# Side-chain changes in a minibinder against a cyclophilin-like fold protein

The target was a cyclophilin-like fold protein from Furfurilactobacillus.

Target sequence: MLIMLSDTLTGSANQQSSNSNIVVQIGRQRFKATLNDSVAARNLQRKLPMSVKFCNSPGFEEKIADLKQPLRISGMTAGGNPDVGSIAYWSPDQRLVFYWGNVGYYQGIHIIGHFDGNKFRKTVQHLGPKQTVTIRATK

Starting minibinder sequence: EKENEIKITLTRKEARKLIKLLEKAVERTKDDPQVSSFFAYLYAQIRNELKFSDDDSVPDYVEIYVPKKYYEEIKELLKEAKQ

Predicted starting complex, target first:
Amino acid sequence: MLIMLSDTLTGSANQQSSNSNIVVQIGRQRFKATLNDSVAARNLQRKLPMSVKFCNSPGFEEKIADLKQPLRISGMTAGGNPDVGSIAYWSPDQRLVFYWGNVGYYQGIHIIGHFDGNKFRKTVQHLGPKQTVTIRATK
Amino acid sequence: EKENEIKITLTRKEARKLIKLLEKAVERTKDDPQVSSFFAYLYAQIRNELKFSDDDSVPDYVEIYVPKKYYEEIKELLKEAKQ
């Protein structure tokens, strides 16, 4: 007699609570990235797959996308200093951010992941305004 | 690192007042991005707590964390919000 082993059905054996791998698709190109285990990253992961439209951020070496719903930020550090390839959440305006350069430390920047390797950079830097980017989890 | 921060607890009513004051503070300080981002992040903290406070998992109060170096910047806003 097996009661549906509800604890095993939670996927806890899968151990996806640590870091998680994602794919960022821009046009025909696919770039691997890794989300960290922050509360905002886990909140984003639960919303995947998603498609978001990226726009320019005049004066900054970043590309921004408005999210339809805010991410949870409880317990996260006040700010961050992203590097080239950081993926972050800008909490004041509820934006997903891809960094293709350095912008400095600001409160409100919550680093949630990073592109794997460096092949993303020129493609992200040249994202057209209102270009749709698809983000999905990997198994 | 929380050792250089002050925890401030607000009622939901006080938090709603403070959020309006913070919107004005962000605009007032737009020429100093480090200060304006501080006010904008406090705004974001409160908005996040208020959005989720109707869930049973969120307490009836709002807690925010303010770096000690910015306490004088918000001290008067806090007094006004608590009136």
């Amino acid at each position: 007699m097996l009661i549906m082993l509800s604890d095993t059905l939670t996927g806890s054996a899968n151990q996806q609570s640590s870091n998680s791998n994602i794919v960022v698709q821009i046009g025909r190109q696919r770039f691997k990235a890794t989300l960290n285990d922050s509360v905002a990253a886990r909140n984003l992961q639960r919303k995947l797959p998603m498609s978001v439209k990226f726009c320019n951020s005049p004066g900054f070496e970043e590309k921004i996308a408005d999210l339809k719903q805010p991410l949870r930020i409880s317990g996260m550090t006040a700010g961050g200093n992203p590097d080239v390839g950081s993926i972050a959440y800008w909490s004041p305006d509820q934006r997903l951010v891809f960094y293709w350069g350095n912008v400095g430390y600001y409160q409100g920047i919550h680093i949630i992941g990073h592109f794997d390797g460096n092949k993303f950079r020129k493609t992200v830097q040249h994202l057209g305004p209102k270009q749709t980017v698809t983000i999905r989890a990997t198994k | 690192e929380k050792e250089n921060e002050i925890k401030i607890t607000l009622t939901r009513k006080e938090a709603r007042k403070l959020i309006k004051l913070l919107e004005k503070a962000v605009e007032r300080t737009k020429d100093d991005p480090q200060v304006s981002s501080f006010f904008a992040y406090l705004y974001a903290q409160i908005r996040n707590e208020l959005k989720f406070s109707d869930d049973d998992s969120v307490p009836d109060y709002v807690e925010i964390y303010v770096p000690k170096k910015y306490y004088e910047e918000i001290k008067e806003l806090l007094k006004e919000a608590k009136q």

All structures and binding outcomes described here were computed by a predictive model, not measured.

## Step 1: E5F + F38H

The binder changes E5F + F38H were predicted to destabilize the complex greatly. In the starting design, E5 on the first strand had only grazed the target's A78, while F38 on helix 2 lay against the target's Q107. The variant could not be placed with confidence. A smaller, more polar histidine may have covered Q107 poorly, but either change could have been responsible. The starting sequence remained the working design.

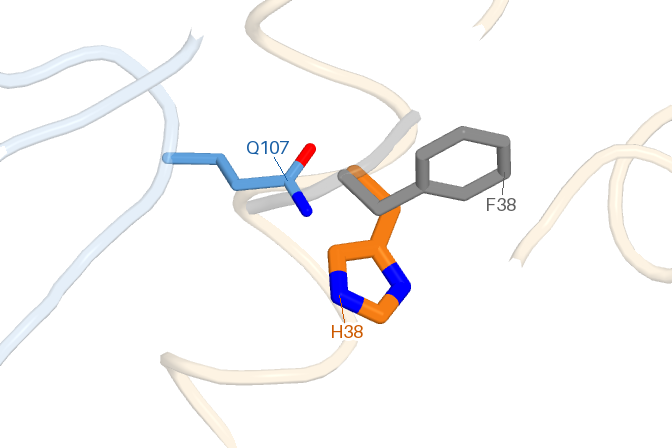
F38H beside the target's Q107, with the old side chain in gray, the new one in orange and target residues in blue. Throughout, dashed lines are the polar contacts of just the one model drawn; some don't hold up in repeat predictions, and the text doesn't count them.

## Step 2: I46V

I46V was superior by the score and was carried into the working design. Neither isoleucine nor valine at this helix 2 position made steady contact with the target, so the contacts did not explain the gain. Removing one carbon may have adjusted packing within the binder.

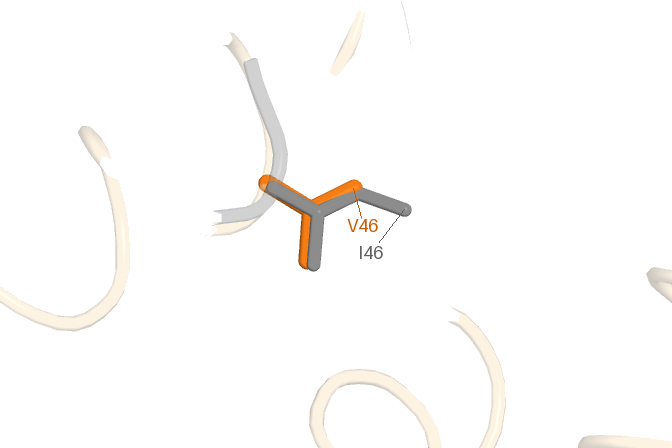
I46V, with no target residue close enough to be drawn.

## Step 3: D54L

With D54L, the score was essentially unchanged. This helix 2 position had no lasting contact with the target as either a charged aspartate or a nonpolar leucine, which probably explained its tolerance. The working design kept D54.

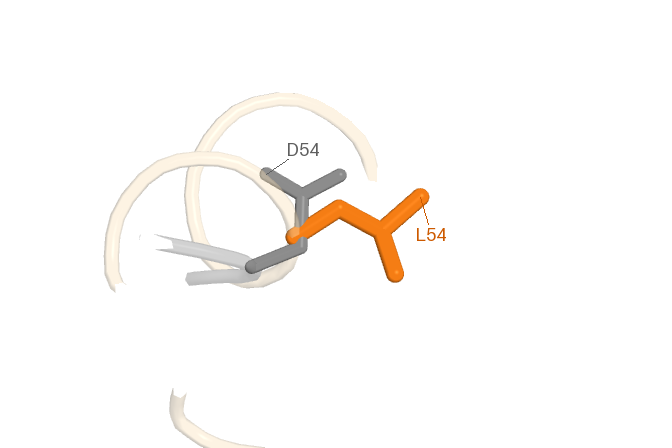
D54L, with no target residue near enough to show.

## Step 4: F38Y + E49Q

F38Y + E49Q proved far inferior by the score and was discarded. On helix 2, F38 had rested on the target's Q107, and E49 had just brushed the target's S74. The changes added a hydroxyl to the ring and removed the glutamate's charge. No reliable binding arrangement emerged to show which mattered.

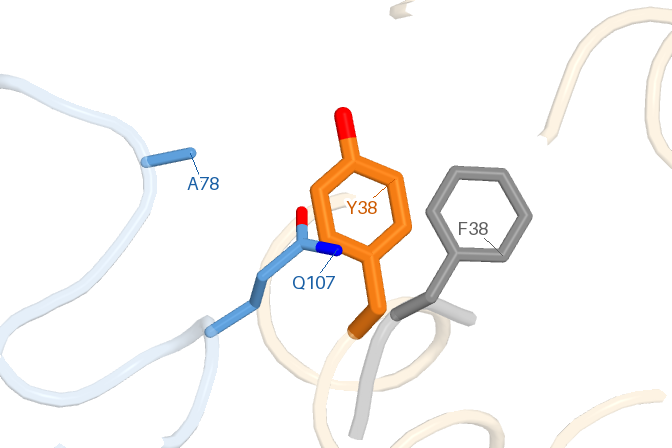
F38Y near the target's A78 and Q107, with the variant laid onto the earlier design's pose.

## Step 5: N48Q

The model predicted that N48Q would destabilize the complex, so N48 stayed. From helix 2, the asparagine had hydrogen-bonded to the backbone of the target's L71 and I73 and packed against I73. Glutamine kept only the bond to I73. The binder's A44 and F52 also lost their packing on the target's P92 and P70, respectively.

Both side chains end in an amide, but glutamine is one methylene longer. Asparagine's reach therefore appeared better matched to this loop.

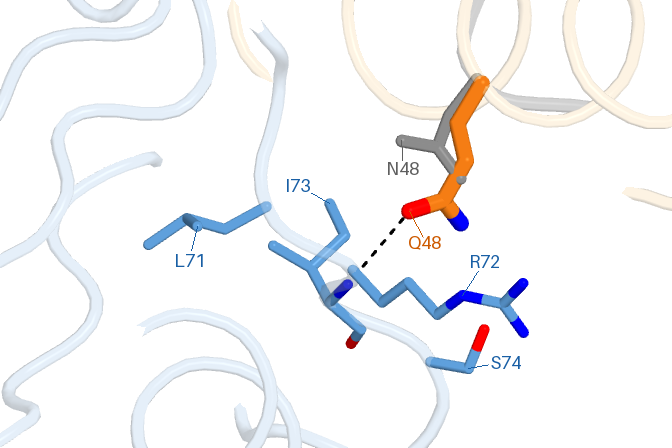
N48Q beside the target's L71, R72, I73 and S74, with the old binder laid onto the new pose.

## Step 6: S37L + F52H

A large destabilization was predicted for S37L + F52H, both on helix 2, and neither was kept. S37 had fitted against the target's Y106, whereas leucine found no steady partner. F52 had covered the target's P70, L71 and R72. Histidine still packed on the last two and hydrogen-bonded to the backbone of P70 and R72.

The binder shifted, bringing its E5 against the target's T77 and A78 and its Y41 against the target's W90. Meanwhile, the binder's Q34 lost its bond to the target's Y105 backbone, and F38 and A40 came away from the target's Q107 and P92. The new contacts apparently did not compensate for those lost.

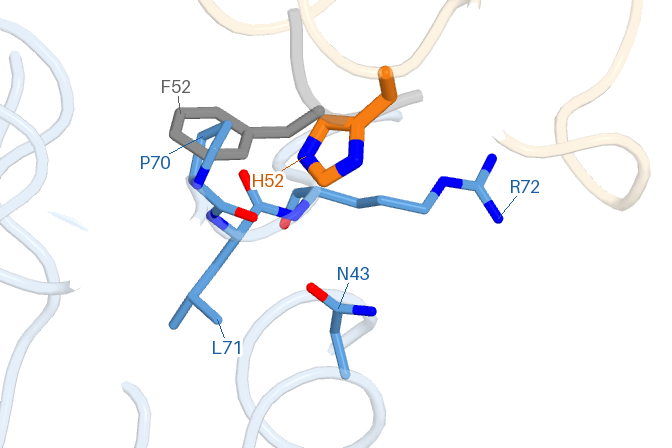
F52H near the target's N43, P70, L71 and R72, with the old binder laid onto the new pose.

## Step 7: Q45F + F52S

By the score, Q45F + F52S was much inferior to the working design, which stood. On helix 2, Q45 had lain at the fringe of the target's I73, and F52 had spread across the target's P70, L71 and R72. The model found no convincing placement for the variant. Serine could hardly replace the surface of a phenyl ring, although the added bulk at position 45 might also have interfered.

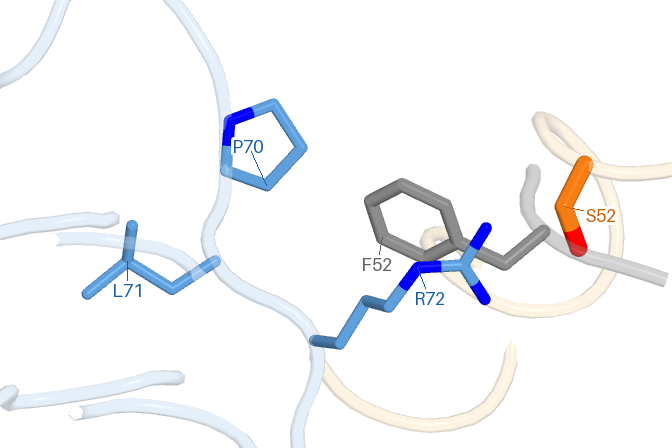
F52S near the target's P70, L71 and R72, with the variant laid onto the earlier design's pose.

## Step 8: F38M

F38M was predicted to destabilize the complex and was not adopted. Methionine packed on the target's Q107, as phenylalanine had, but farther along helix 2, A44 and N48 lost their packing on the target's P92 and I73. This single change suggested that nonpolar character was not enough at position 38. The rigid ring may have seated the helix better than a flexible chain could.

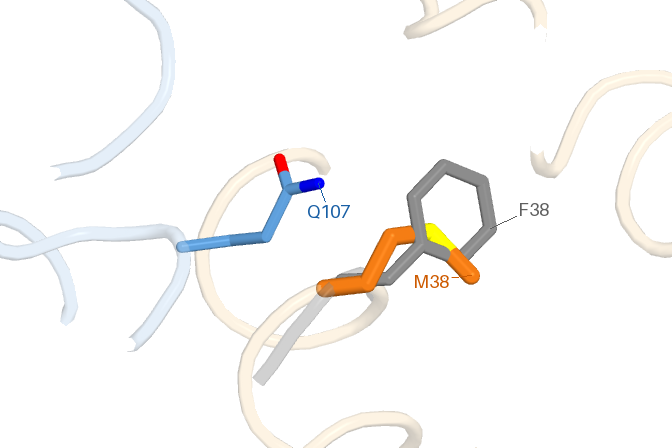
F38M beside the target's Q107.

## Step 9: S37T + D55F

The pair S37T + D55F was far inferior by the score, leaving the working design as it was. S37 had touched the target's Y106, while D55, late in helix 2, had no steady partner in this version of the complex. The variant's position on the target was uncertain. Threonine's extra methyl may have crowded Y106, but its effect could not be separated from that of replacing an acid with an aromatic ring.

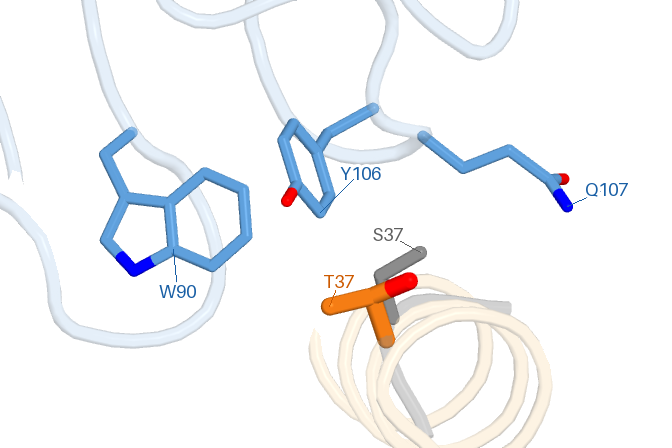
S37T among the target's W90, Y106 and Q107.

## Step 10: S37F

On its own, S37F was inferior by the score, and serine was retained. Phenylalanine lost serine's contact with the target's Y106 and found no replacement. The binder shifted much as it had in the variant containing S37L, with its E5 packing on the target's T77 and A78 and bonding to the A78 backbone.

The binder's Q34 lost its hydrogen bond to the target's Y105, and A40 and Y41 no longer packed on the target's P92 and A78. A large side chain at position 37 probably did not fit the original arrangement.

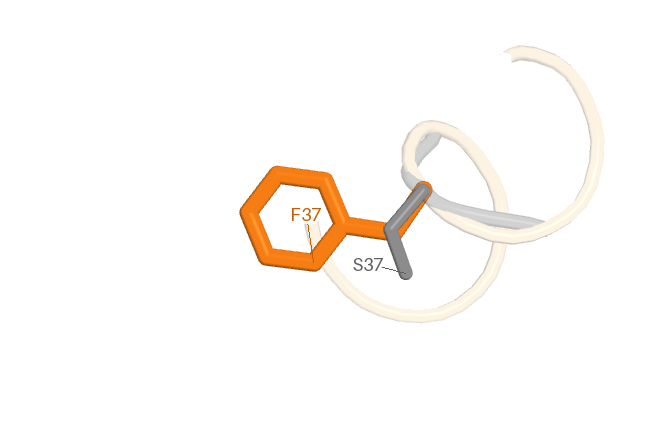
S37F, with the old binder laid onto the new pose and no target residue close enough to be drawn.

## Step 11: Q34Y + Y41H

Q34Y + Y41H was predicted to destabilize the complex severely and was set aside. On helix 2, Q34 had bonded to the backbone of the target's Y105 and leaned on Y106. Y41 had spanned the target's A78, Q107, G108 and H110. Replacing the amide and shrinking the ring disturbed both sites at once, and no dependable model of the complex remained to tell their effects apart.

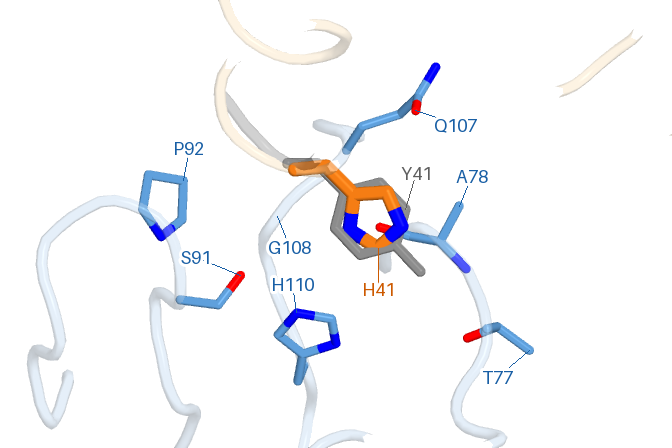
Y41H among the target's T77, A78, S91, P92, Q107, G108 and H110.

## Step 12: Q34I + N48D

The score placed Q34I + N48D far below the working design, and both changes were dropped. The binder's two amides had bonded to the target's backbone, Q34 at Y105 and N48 at L71 and I73. The variant could not be positioned reliably. Isoleucine's side chain cannot form hydrogen bonds, and aspartate, though the size of asparagine, cannot donate one to a backbone carbonyl. Either loss might have contributed.

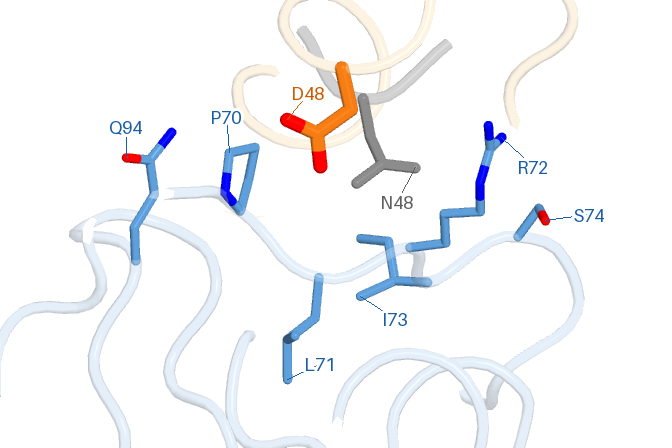
N48D near the target's P70, L71, R72, I73, S74 and Q94.

## Step 13: R47Y

Destabilization of the complex was predicted for R47Y, so arginine stayed. R47 had reached from helix 2 to hydrogen-bond with the backbone of the target's S91 and P92 and to pack on Q94. Tyrosine instead lay against the target's P70. Arginine's long chain and several donor groups are well suited to backbone carbonyls, and a ring against proline seemed a poor exchange.

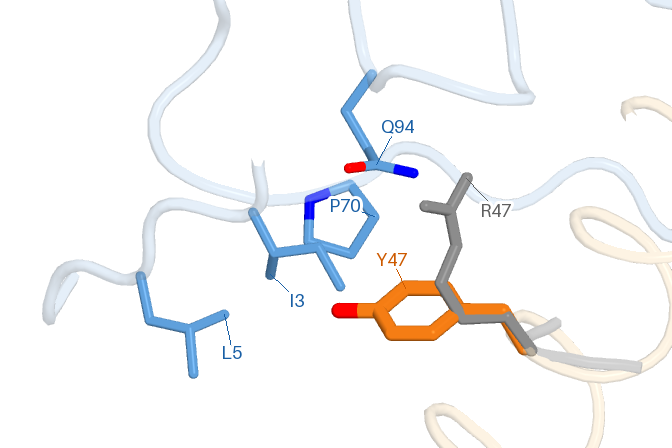
R47Y near the target's I3, L5, P70 and Q94, with the old binder laid onto the new pose.

## Step 14: S37A + N48E

S37A + N48E came out greatly inferior by the score and was not kept. Alanine preserved the binder's packing on the target's Y106. Glutamate, however, lost the backbone bonds to the target's L71 and I73 and only skimmed R72, I73 and S74. The binder's A44 also left the target's P92, and K51 and F52 left P70.

The losses clustered around position 48, consistent with a need for a short amide there, although a cost from S37A could not be excluded.

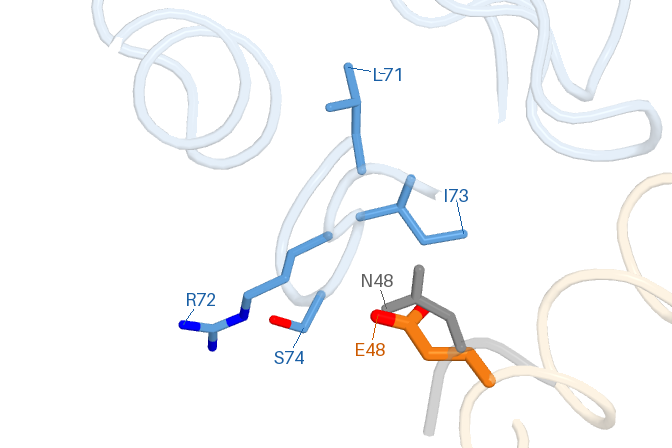
N48E beside the target's L71, R72, I73 and S74.

## Step 15: K51L + I74F

The model predicted that K51L + I74F would stabilize the complex greatly, and both entered the working design. On helix 2, leucine packed against the target's P70, as lysine had. Position 74 on helix 3 made no steady target contact before or after, while the binder's P67 newly met the target's Q107.

Leucine may have offered the nonpolar proline ring a better partner, and phenylalanine may have altered the binder's internal packing. Neither was tested alone, so the gain belonged to the pair.

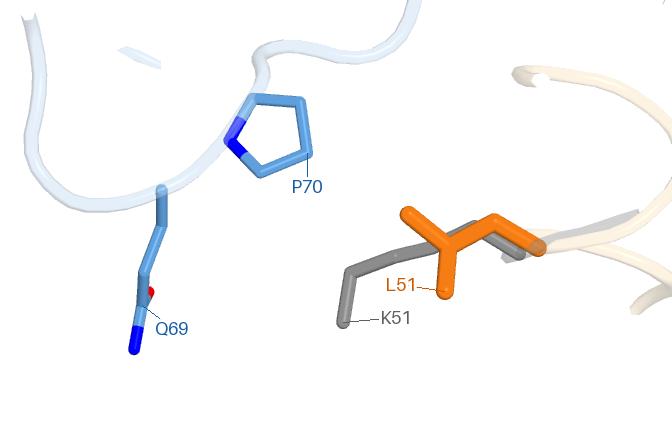
K51L beside the target's Q69 and P70.

## Step 16: V58H + P67D

V58H + P67D was superior by the score, and the pair was carried forward. Position 58, in a binder loop, had no steady target contact as either residue. On the second strand, P67 had packed against the target's Q107, and aspartate now formed a hydrogen bond with it. A carboxylate is a good acceptor for a glutamine amide, making this a plausible source of the gain, though V58H may have helped indirectly.

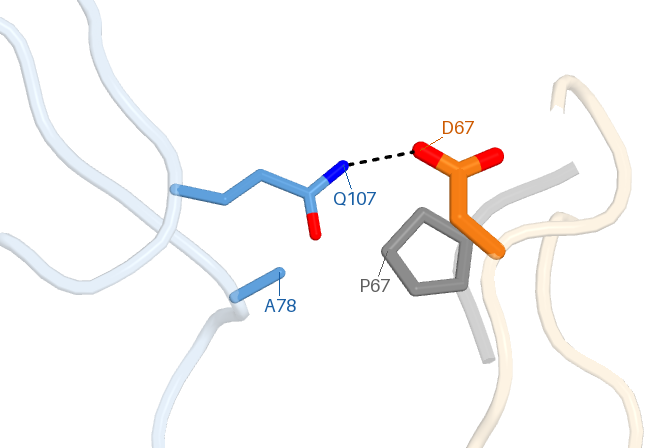
P67D near the target's A78 and Q107.

## Step 17: F38K + A40V

For F38K + A40V, the prediction was a strong destabilization, and the working design stood. Valine kept alanine's contact with the target's P92, but lysine lost phenylalanine's hold on the target's Q107. The binder's Q34, S37 and D67 also lost their contacts with the target's Y105, Y106 and Q107, while its E49 gained a hydrogen bond to the target's S74.

Release of the Y105 to Q107 loop fitted a supporting role for the F38 ring, although valine's extra bulk could also have displaced the helix.

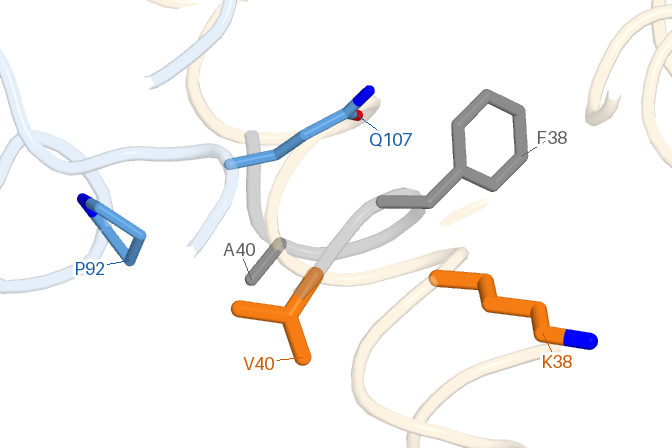
A40V and F38K with the target's P92 and Q107.

## Step 18: S53G + K79E

S53G + K79E left the score about level and was not adopted. Neither position 53 on helix 2 nor position 79 on helix 3 touched the target steadily, before or after. Removing one side chain and reversing the charge of another had little net effect at these sites.

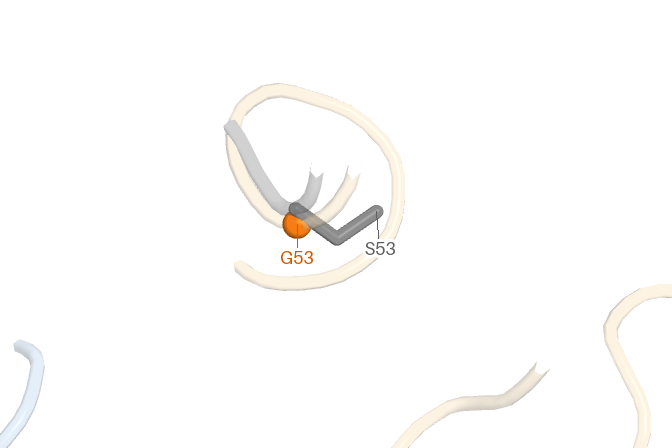
S53G, with no target residue within drawing range.

## The final design

The best design carried I46V + K51L + I74F + V58H + P67D. It was far superior to the start by the score, and its interface was predicted with confidence.

Final minibinder sequence: EKENEIKITLTRKEARKLIKLLEKAVERTKDDPQVSSFFAYLYAQVRNELLFSDDDSHPDYVEIYVDKKYYEEFKELLKEAKQ

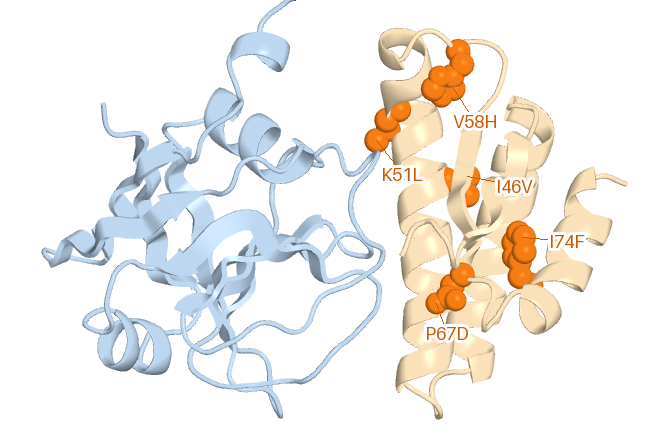
The whole final complex, with the target in pale blue, the binder in pale orange and side chains that differ from the start as orange spheres.

## What the predictions favored

The predictions favored a helix laid across the target's loops and held by packing and by hydrogen bonds to their backbone. At the target's Y105 to Q107 loop, the binder used an amide at Q34, a small side chain at S37 and a phenyl ring at F38, with D67 bonding to Q107 from a strand. The broad ring of Y41 covered the target's A78, Q107, G108 and H110.

In the middle, the binder's small A40 and A44 lay against the target's P92. Position 47 favored the long donor arginine for the target's S91 and P92 backbone, and position 48 favored the short amide asparagine for the L71 and I73 backbone. At the far end, nonpolar L51 met the target's P70, while F52 packed on the target's R72 and the acidic D55 and D56 formed salt bridges with it.

The predictions argued against bulk at binder position 37, replacing the ring at 38, tyrosine at 47, and a longer or acidic side chain at 48. Replacements at 34, 41 and 52 also fared poorly, but were tested only in pairs. New contacts did not improve the score when established ones were lost, whereas I46V improved it with no steady target contact at all.